User: How does this nanobody sit on its target, a nuclease?

Target: MRESKIERDFCKYATKSGCIAYKFSSPARRGVPDRLIVCPNGVSFFIEFKNETGNLSVMQLREIQKLRDRGQRVYVCDHKGQAETILDLELTGAV

Starting design: QVQLQESGGGLVQAGGSLRLSCAASGNTSDLYVMGWYRQAPGKEREFVAAIRLDGITLYADSVKGRFTISRDNAKNTVYLQMNSLKPEDTAVYYCASFSGEYWGQGTQVTVSS

Predicted starting complex, target first:
């Protein structure tokens, strides 16, 4: 499970930072993001972890757009440092 | 879909300054967090700076105090002001949207001694 290393490392970082990194799924919908991250002060966002060699499917792209259309922040990351930077920015803005 | 166009790279003497620009076009809802990465030959891509739509910034320790990221939301453009440049700053600089998989093609910055 290639995404599990980057995703696992990020989830540890998020937990250490005071967030909950829920595995996100919807039985009736395909293509939802991998994780919903819930942080202090009402901060939440979705994050999809993508292998360096993998592409997002059409269904994933559609679901991400539906979430964004409803004002949700959805990030797509293929690099550990990028995911941690996103979290740091989200937490910095929570003050 | 977002297209990112970088400009402002070049050759500069150590101690000098450059200003990079990244103009974005397309679906602006993907532009909540924008930023810069860089990659030197034989090294991993490295985070440089990021800025949120509301102006909150984050910098890599190696550039703090020397680089300033800013954005003009009316123009959907992000800037990286690079001062006190060092040979170690030599790299291809990439503009990125953090809310998607959009990257610019990169602009070369070369700092000579």
């Amino acid at each position: 499970m290639r995404e599990s290393k980057i995703e696992r490392d990020f989830c540890k970082y998020a937990t250490k930072s005071g967030c909950i990194a829920y595995k996100f799924s919807s039985p009736a919908r395909r293509g939802v993001p991998d994780r919903l991250i819930v942080c202090p002060n009402g901060v939440s966002f979705f994050i999809e972890f993508k292998n360096e060699t993998g592409n997002l499917s059409v269904m994933q792209l559609r679901e991400i757009q539906k979430l964004r259309d409803r004002g949700q922040r959805v990030y797509v990351c293929d690099h550990k440092g990028q995911a941690e930077t996103i979290l740091d920015l989200e937490l910095t803005g929570a003050v | 879909q977002v297209q990112l166009q970088e400009s402002g790279g070049g050759l500069v003497q150590a101690g000098g300054s450059l200003r990079l620009s990244c103009a974005a076009s397309g679906n602006t809802s993907d532009l909540y967090v924008m930023g810069w990465y860089r990659q030197a030959p034989g090294k991993e891509r490295e985070f440089v700076a990021a800025i949120r739509l509301d102006g909150i910034t984050l910098y890599a320790d190696s550039v703090k105090g020397r680089f300033t990221i800013s954005r003009d939301n009316a123009k959907n453009t992000v800037y990286l002001q690079m001062n006190s440049l060092k040979p170690e700053d030599t790299a291809v600089y990439y503009c990125a949207s953090f809310s998607g998989e959009y990257w610019g093609q990169g602009t070369q910055v070369t700092v000579s001694s």

Advisor: Structures and binding changes here are all computed, with no measurement to confirm them. Numbering runs sequentially along each chain, without an antibody scheme.

The binder's Val33, Phe47, Ala50, Arg52, Ile56, Leu58 and Phe98 cover a helical stretch of the target from Gln82 to Thr92, centred on Leu89. Its CDR3 residue Ser99 lies against target Tyr75, while its Asp30 and Arg45 form salt bridges with target Arg68 and Asp78, respectively. This design is our first reference.

User: Do R52L, F98W and S99W together improve binding?

Advisor: No, predicted binding is worse. Arg52 in CDR2 hydrogen-bonds to the backbone of target Leu89, which a leucine side chain cannot do, and two tryptophans may crowd CDR3. The candidate has no reliable pose, so the cause is uncertain.

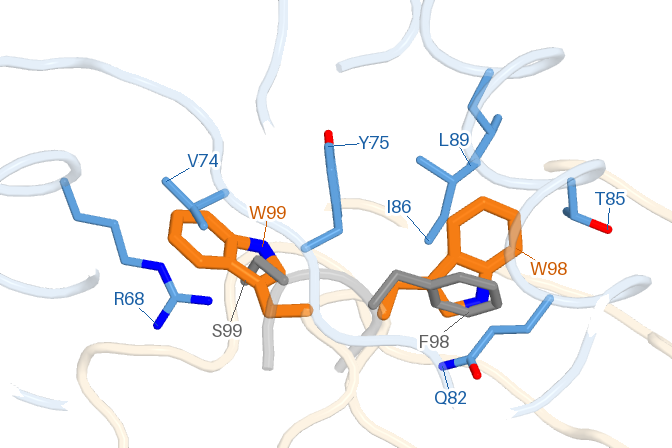
F98W and S99W near target Arg68, Tyr75 and Thr85, with old side chains gray, new ones orange and target residues blue. Throughout, dashed lines are the polar contacts of just the one model drawn; the discussion ignores those that don't recur across predictions.

User: What would you expect E101A to do?

Advisor: Probably strengthen binding. Glu101 in CDR3 only grazes the target. Ala101 nestles against target Val76, Cys77 and Asp78, with a backbone hydrogen bond to Val76, and binder Trp103 gains a hydrogen bond to Asp78. A small, neutral side chain seems to let the loop approach that acidic spot. This becomes the reference.

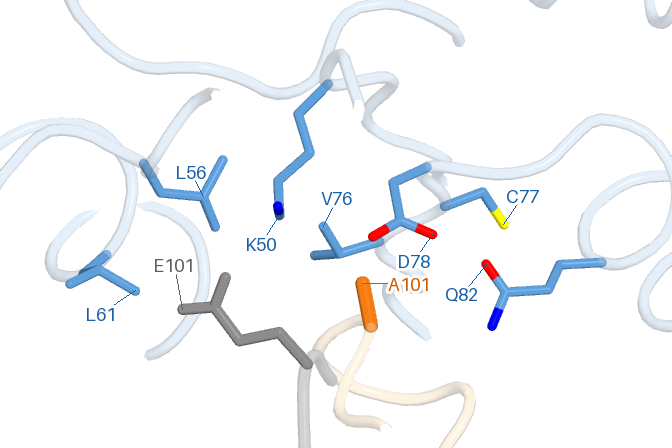
E101A with target Lys50, Val76, Cys77 and Asp78.

User: Would a candidate with I56Y, F98V and A101L improve on it?

Advisor: No, it is a large predicted setback, with no dependable pose. Valine may underfill Phe98's place on the target helix, leucine may crowd Ala101's, and tyrosine adds bulk near target Thr92. Their effects cannot be separated.

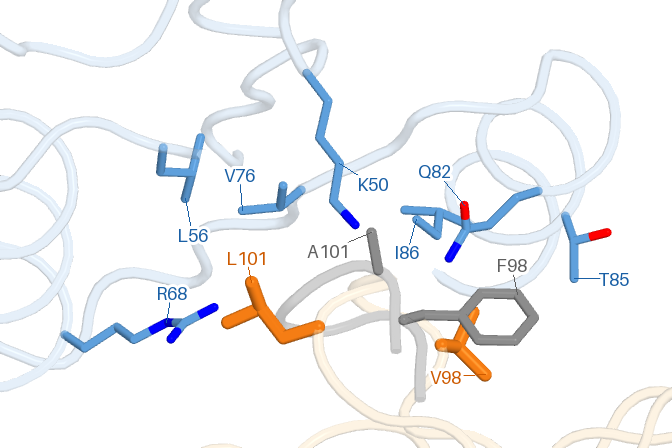
A101L and F98V with target Val76, Gln82, Thr85 and Ile86.

User: Should I expect S99K to leave binding intact?

Advisor: No, expect a change much for the worse. Ser99's backbone hydrogen-bonds to target Arg68, so lysine would put like charges together. That is only an inference, since the candidate's placement is unresolved.

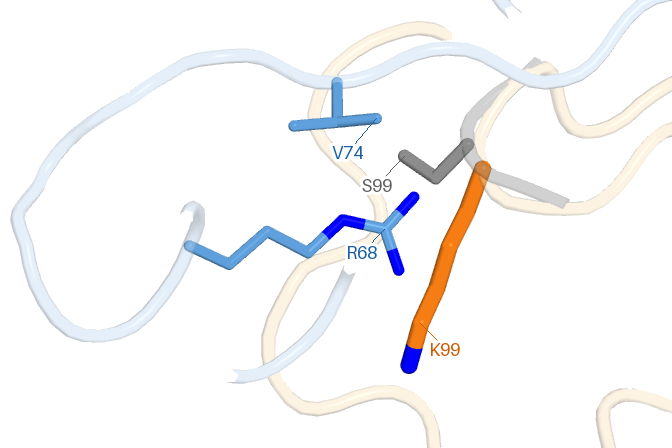
S99K with target Arg68 and Val74.

User: What would you expect from A101D?

Advisor: Weaker binding, likely. Asp101 gains a salt bridge with target Lys50 but sits near the like-charged Asp78. The hydrogen bonds to target Val76 and Asp78 that came with alanine disappear, apparently outweighing the gain in this pose.

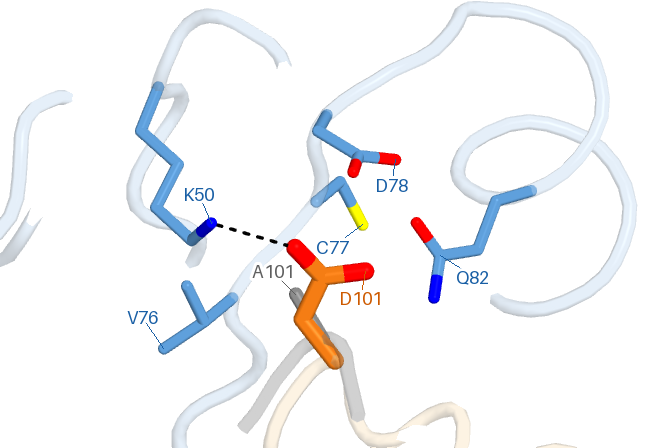
A101D with target Lys50, Val76 and Asp78.

User: Do R52N, F98M and S99Y improve binding?

Advisor: Yes, they are predicted to, and this candidate becomes the reference. Tyr99 spreads across target Arg68, Arg73, Val74 and Tyr75 and hydrogen-bonds to the backbones of Val74 and Val76. Met98 keeps phenylalanine's packing on the helix, while Asn52 largely withdraws from target Leu89. The tyrosine's broad contact is a plausible contributor, but no swap is isolated.

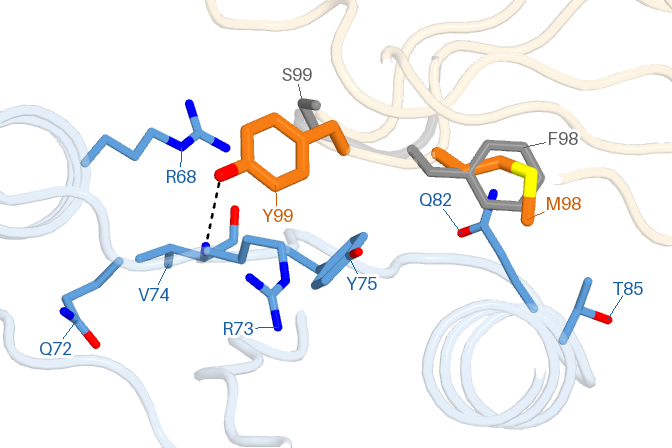
S99Y and F98M with target Arg68, Arg73, Tyr75 and Thr85.

User: What might A50S do to binding?

Advisor: Probably weaken it. In CDR2, Ser50 meets target Leu89 more fully than alanine does, and new hydrogen bonds form elsewhere. However, binder Tyr32 leaves target Arg73, and binder Val33 leaves Tyr75 and Leu89. The lost CDR1 packing may cost more than is gained.

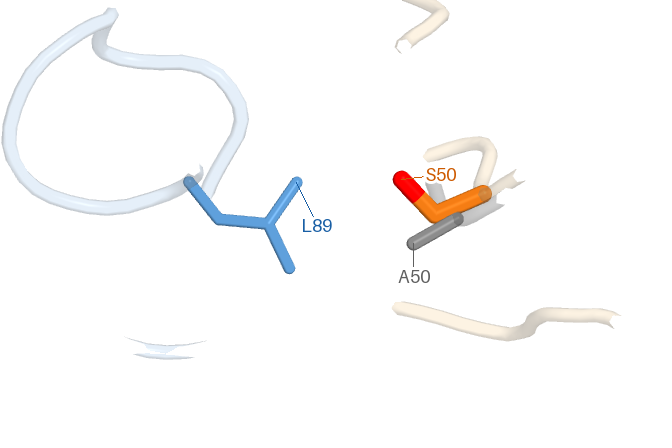
A50S with target Leu89.

User: Would taking V33I, L58Y and A101D be an improvement?

Advisor: No, the prediction is a major setback. Ile33 adds contact with target Val95 and Tyr58 keeps leucine's partners, but Asp101 again pairs with target Lys50 close to Asp78. Binder contacts with target Arg73, Gln82 and Thr92 also drop out. Repulsion may contribute alongside those losses.

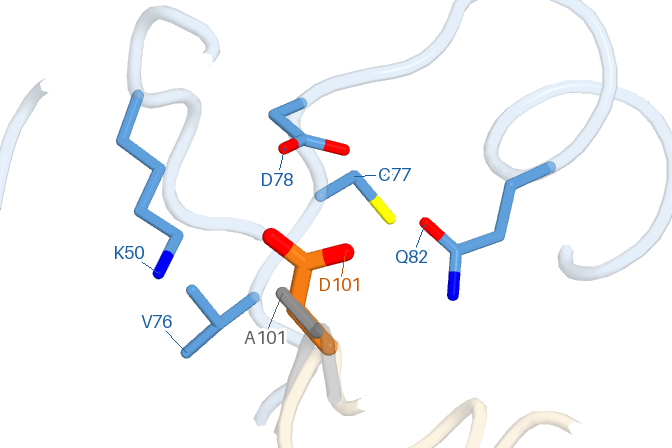
A101D with target Lys50, Val76, Cys77 and Asp78.

User: Should I expect Y32W, I56L and G100D to change binding?

Advisor: Yes, much for the worse, as modelled. Trp32 stays on target Arg73, and Leu56 trades target Gly93 for Leu89. Asp100 forms a salt bridge with target Arg68, but binder Asp30 loses its own, and Tyr99 loses its bond to target Val74. One bridge seems merely to replace another while CDR3 is disturbed.

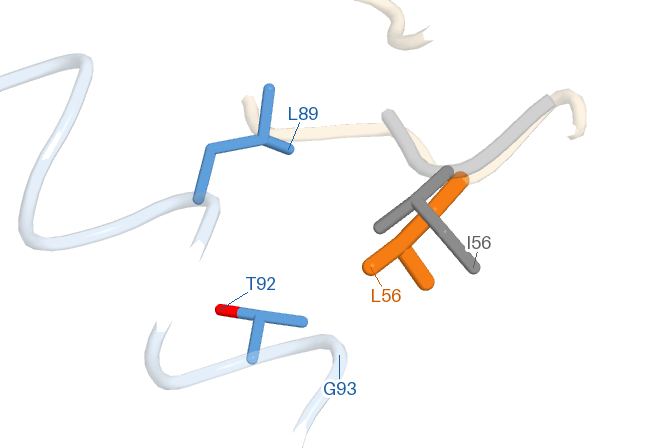
I56L with target Leu89, Thr92 and Gly93.

User: What would you expect with V33S, L58N and Y99M?

Advisor: Much weaker binding, likely, and no trustworthy pose emerges. Val33 and Leu58 both cover target Leu89, which small polar replacements would probably do poorly. Methionine also removes Tyr99's ring from target Arg73 and Tyr75. Any of these could matter.

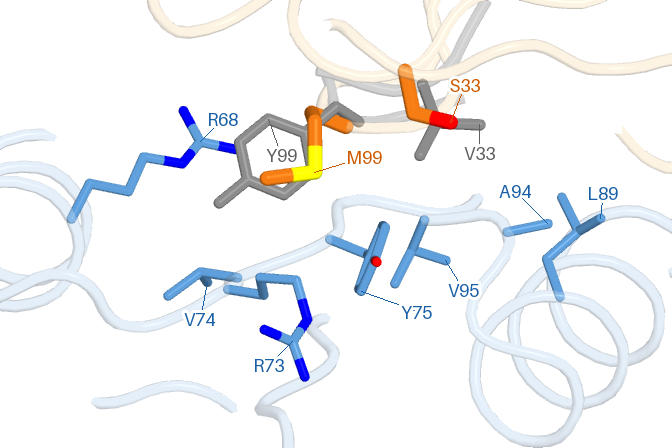
Y99M and V33S with target Arg73, Tyr75 and Leu89.

User: Do S29W, V33L and M98F improve binding?

Advisor: No, they worsen it in the prediction. Trp29 gains packing on target Arg68, but Leu33 loses Tyr75, and Phe98 exchanges Gln82 and Ile86 for Leu89. Binder Tyr32 and Tyr99 both leave target Arg73. The added bulk seems to redistribute contact unfavorably.

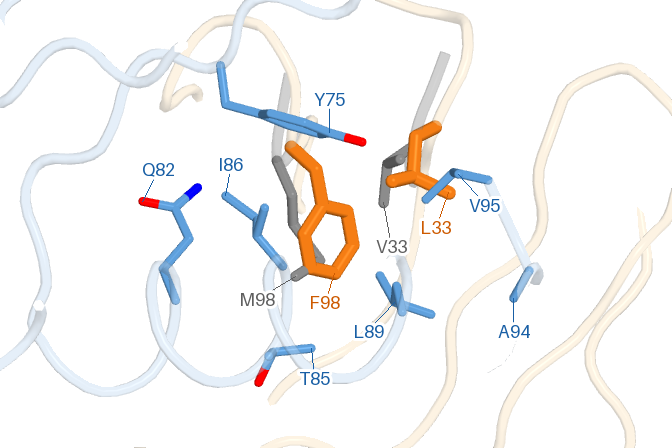
M98F and V33L with target Tyr75, Thr85, Ile86 and Leu89.

User: What would you expect A50S, L58Y and A101D to do together?

Advisor: Probably strengthen binding greatly, making this the reference. The pose shifts, and Asp101 leaves target Val76 and Asp78 for a salt bridge with Arg68, which binder Asp30 gives up. Ser50 rests on target Leu89, and Tyr58 extends over Asp88, Leu89 and Thr92. Binder Val33 and Asn52 now reach target Val95.

Each swap has appeared in a poorer candidate, so the benefit seems to belong to the combination and its new pose.

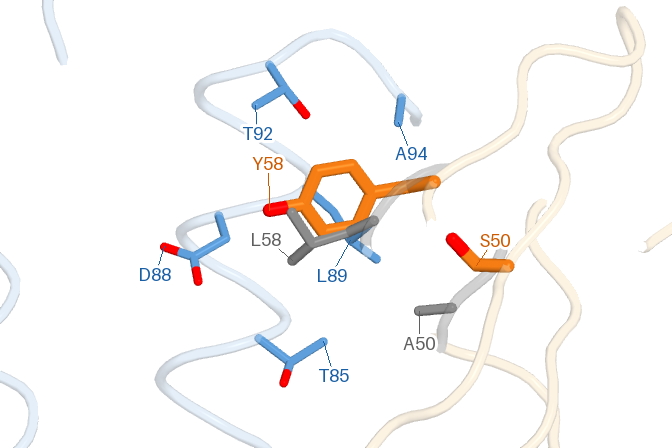
L58Y and A50S with target Asp88, Leu89 and Thr92.

User: Would the I56S candidate improve on that reference?

Advisor: No, it is a severe predicted setback. Ile56 now lies on target Ala94, and with serine no convincing pose is found. This CDR2 position probably needs nonpolar bulk at the edge of the interface.

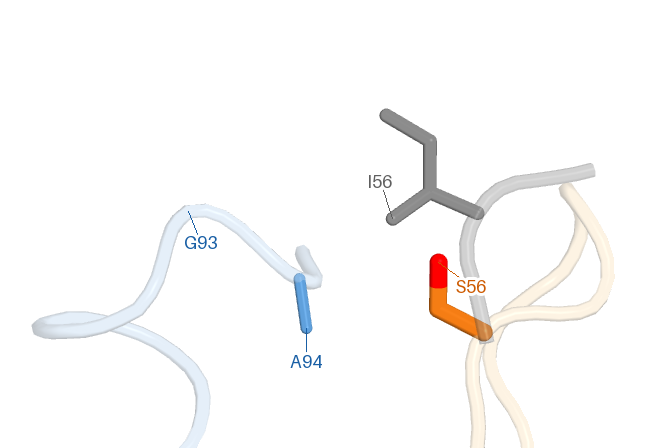
I56S with target Gly93 and Ala94.

User: Should I expect M98L to leave binding intact?

Advisor: No, expect it to worsen. Leu98 keeps methionine's contact with target Leu89 and adds Tyr75 and Ile86, yet binder Tyr58 loses target Thr92. The branched side chain may nudge the binder out of place, though the contacts don't fully explain the result.

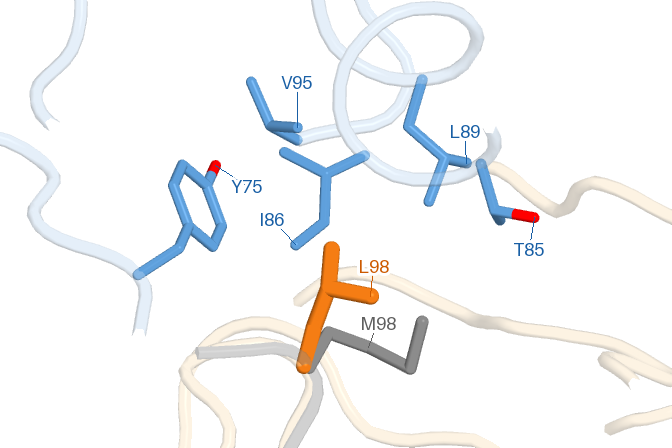
M98L with target Tyr75, Ile86 and Leu89.

User: What would you expect from D30L, M98N and D101S?

Advisor: Far weaker binding, probably, with no settled pose. Asp30 hardly touches the target now, but Asn98 would put a polar group by target Leu89, and Ser101 cannot form a salt bridge with Arg68. Either CDR3 swap could be costly.

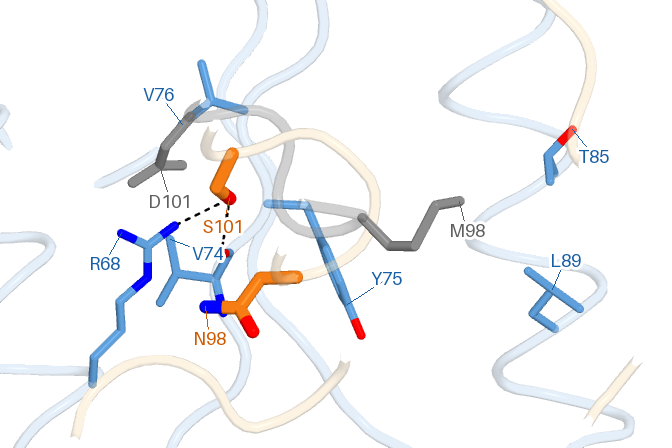
D101S and M98N with target Arg68, Tyr75 and Leu89.

User: Does Y58N improve binding?

Advisor: No, predicted binding is far worse, and the complex cannot be modelled reliably. Tyr58 spans target Asp88, Leu89 and Thr92, a surface that asparagine is probably too short and polar to cover.

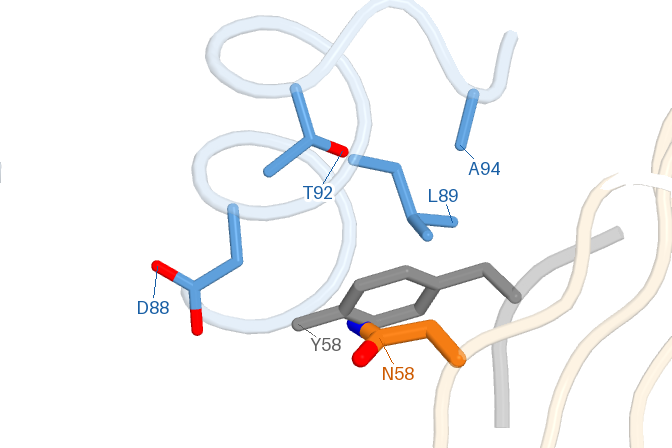
Y58N with target Asp88, Leu89 and Thr92.

User: What might I56H, Y99Q and G100L do?

Advisor: Probably weaken binding sharply. They put a more polar group by target Ala94, remove the ring against Arg68, Arg73 and Tyr75, and replace a flexible CDR3 glycine. Without a credible pose, the blame cannot be divided.

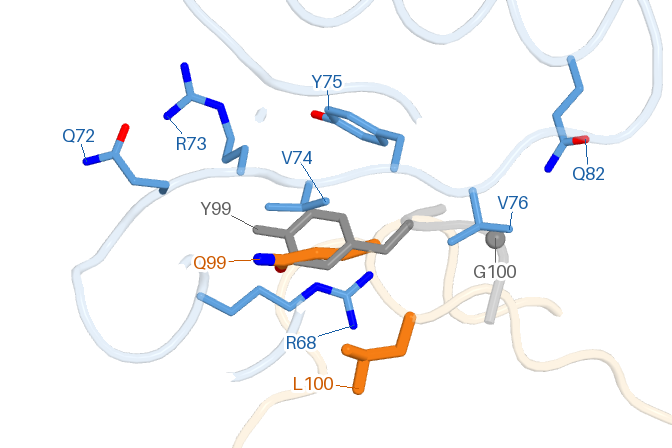
Y99Q and G100L, laid onto the earlier design's pose, with target Arg68, Arg73, Tyr75 and Val76.

User: Would moving to D101N be an improvement?

Advisor: No, it is computed to be a large setback. Asn101 gives up target Arg68 and instead hydrogen-bonds to Asp78 and Gln82. Binder Asp30 reclaims Arg68, while binder Arg45, Tyr58 and Met98 lose contacts. Since the two side chains have similar shapes, the charge probably helps hold the shifted pose.

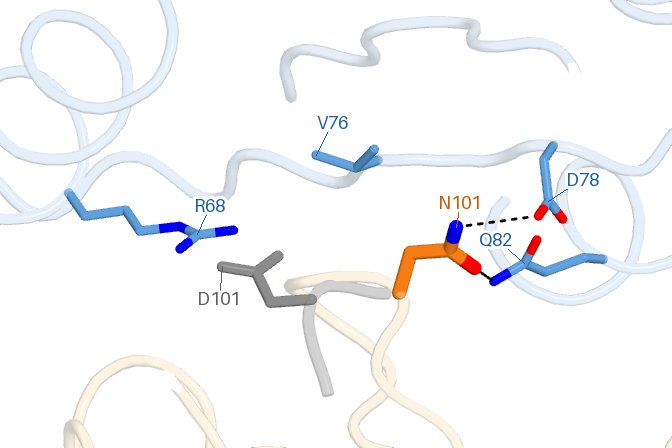
D101N with target Arg68, Val76, Asp78 and Gln82.

User: Should I expect L53R to change binding?

Advisor: No, expect it to stay about the same. Neither leucine nor arginine at this CDR2 position makes lasting contact with the target, and the reference stays.

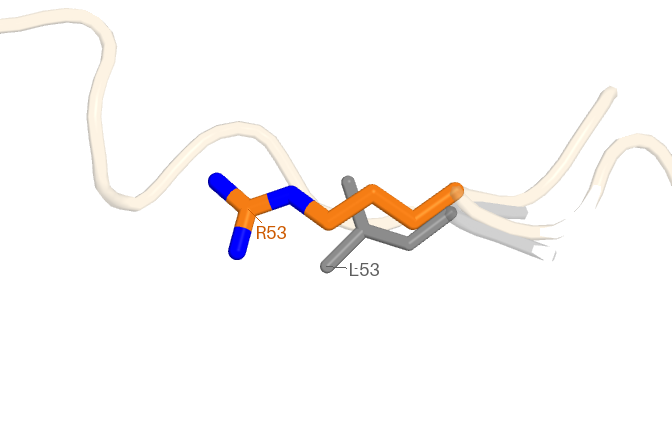
L53R, with no target residue close enough to be drawn.

User: Which design comes out best, and what does this target want?

Advisor: The best carries A50S, R52N, L58Y, F98M, S99Y and E101D relative to the start. Its modelled interface is confident, and it is predicted to bind far better.

Final design: QVQLQESGGGLVQAGGSLRLSCAASGNTSDLYVMGWYRQAPGKEREFVASINLDGITYYADSVKGRFTISRDNAKNTVYLQMNSLKPEDTAVYYCASMYGDYWGQGTQVTVSS

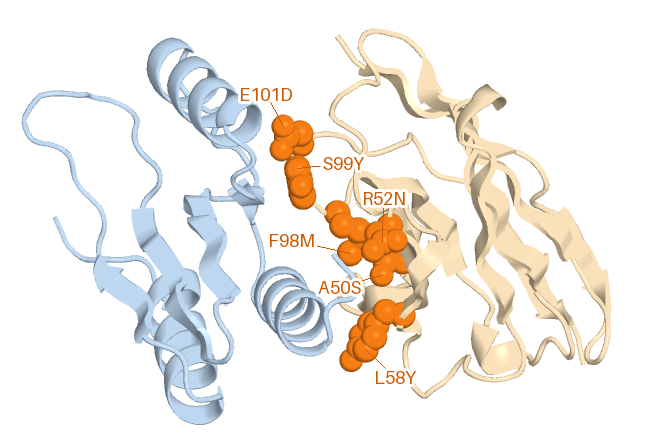
The final complex, with the target pale blue, the binder pale orange and side chains that differ from the start as orange spheres.

The predictions favor covering the target's helix around Leu89, using the binder's Tyr58, flexible Met98 and small Ser50, with framework Phe47 on target Thr85. They favor nonpolar Ile56 against target Ala94, while binder Val33 and Asn52 meet target Val95. Binder Tyr99 supplies an aromatic face for target Arg68, Arg73 and Tyr75, and a backbone hydrogen bond to Val76.

Charge is favored where it finds the right partner: binder Arg45 with target Asp78, and binder Asp101 with target Arg68. That aspartate suits only the shifted pose, and alanine fares better in the earlier one.

The predictions argue against small polar residues at binder positions 56 and 58, lysine at 99, an acid beside target Asp78, and neutralizing Asp101 once it pairs with Arg68. They also discourage gaining a local contact at the cost of packing elsewhere.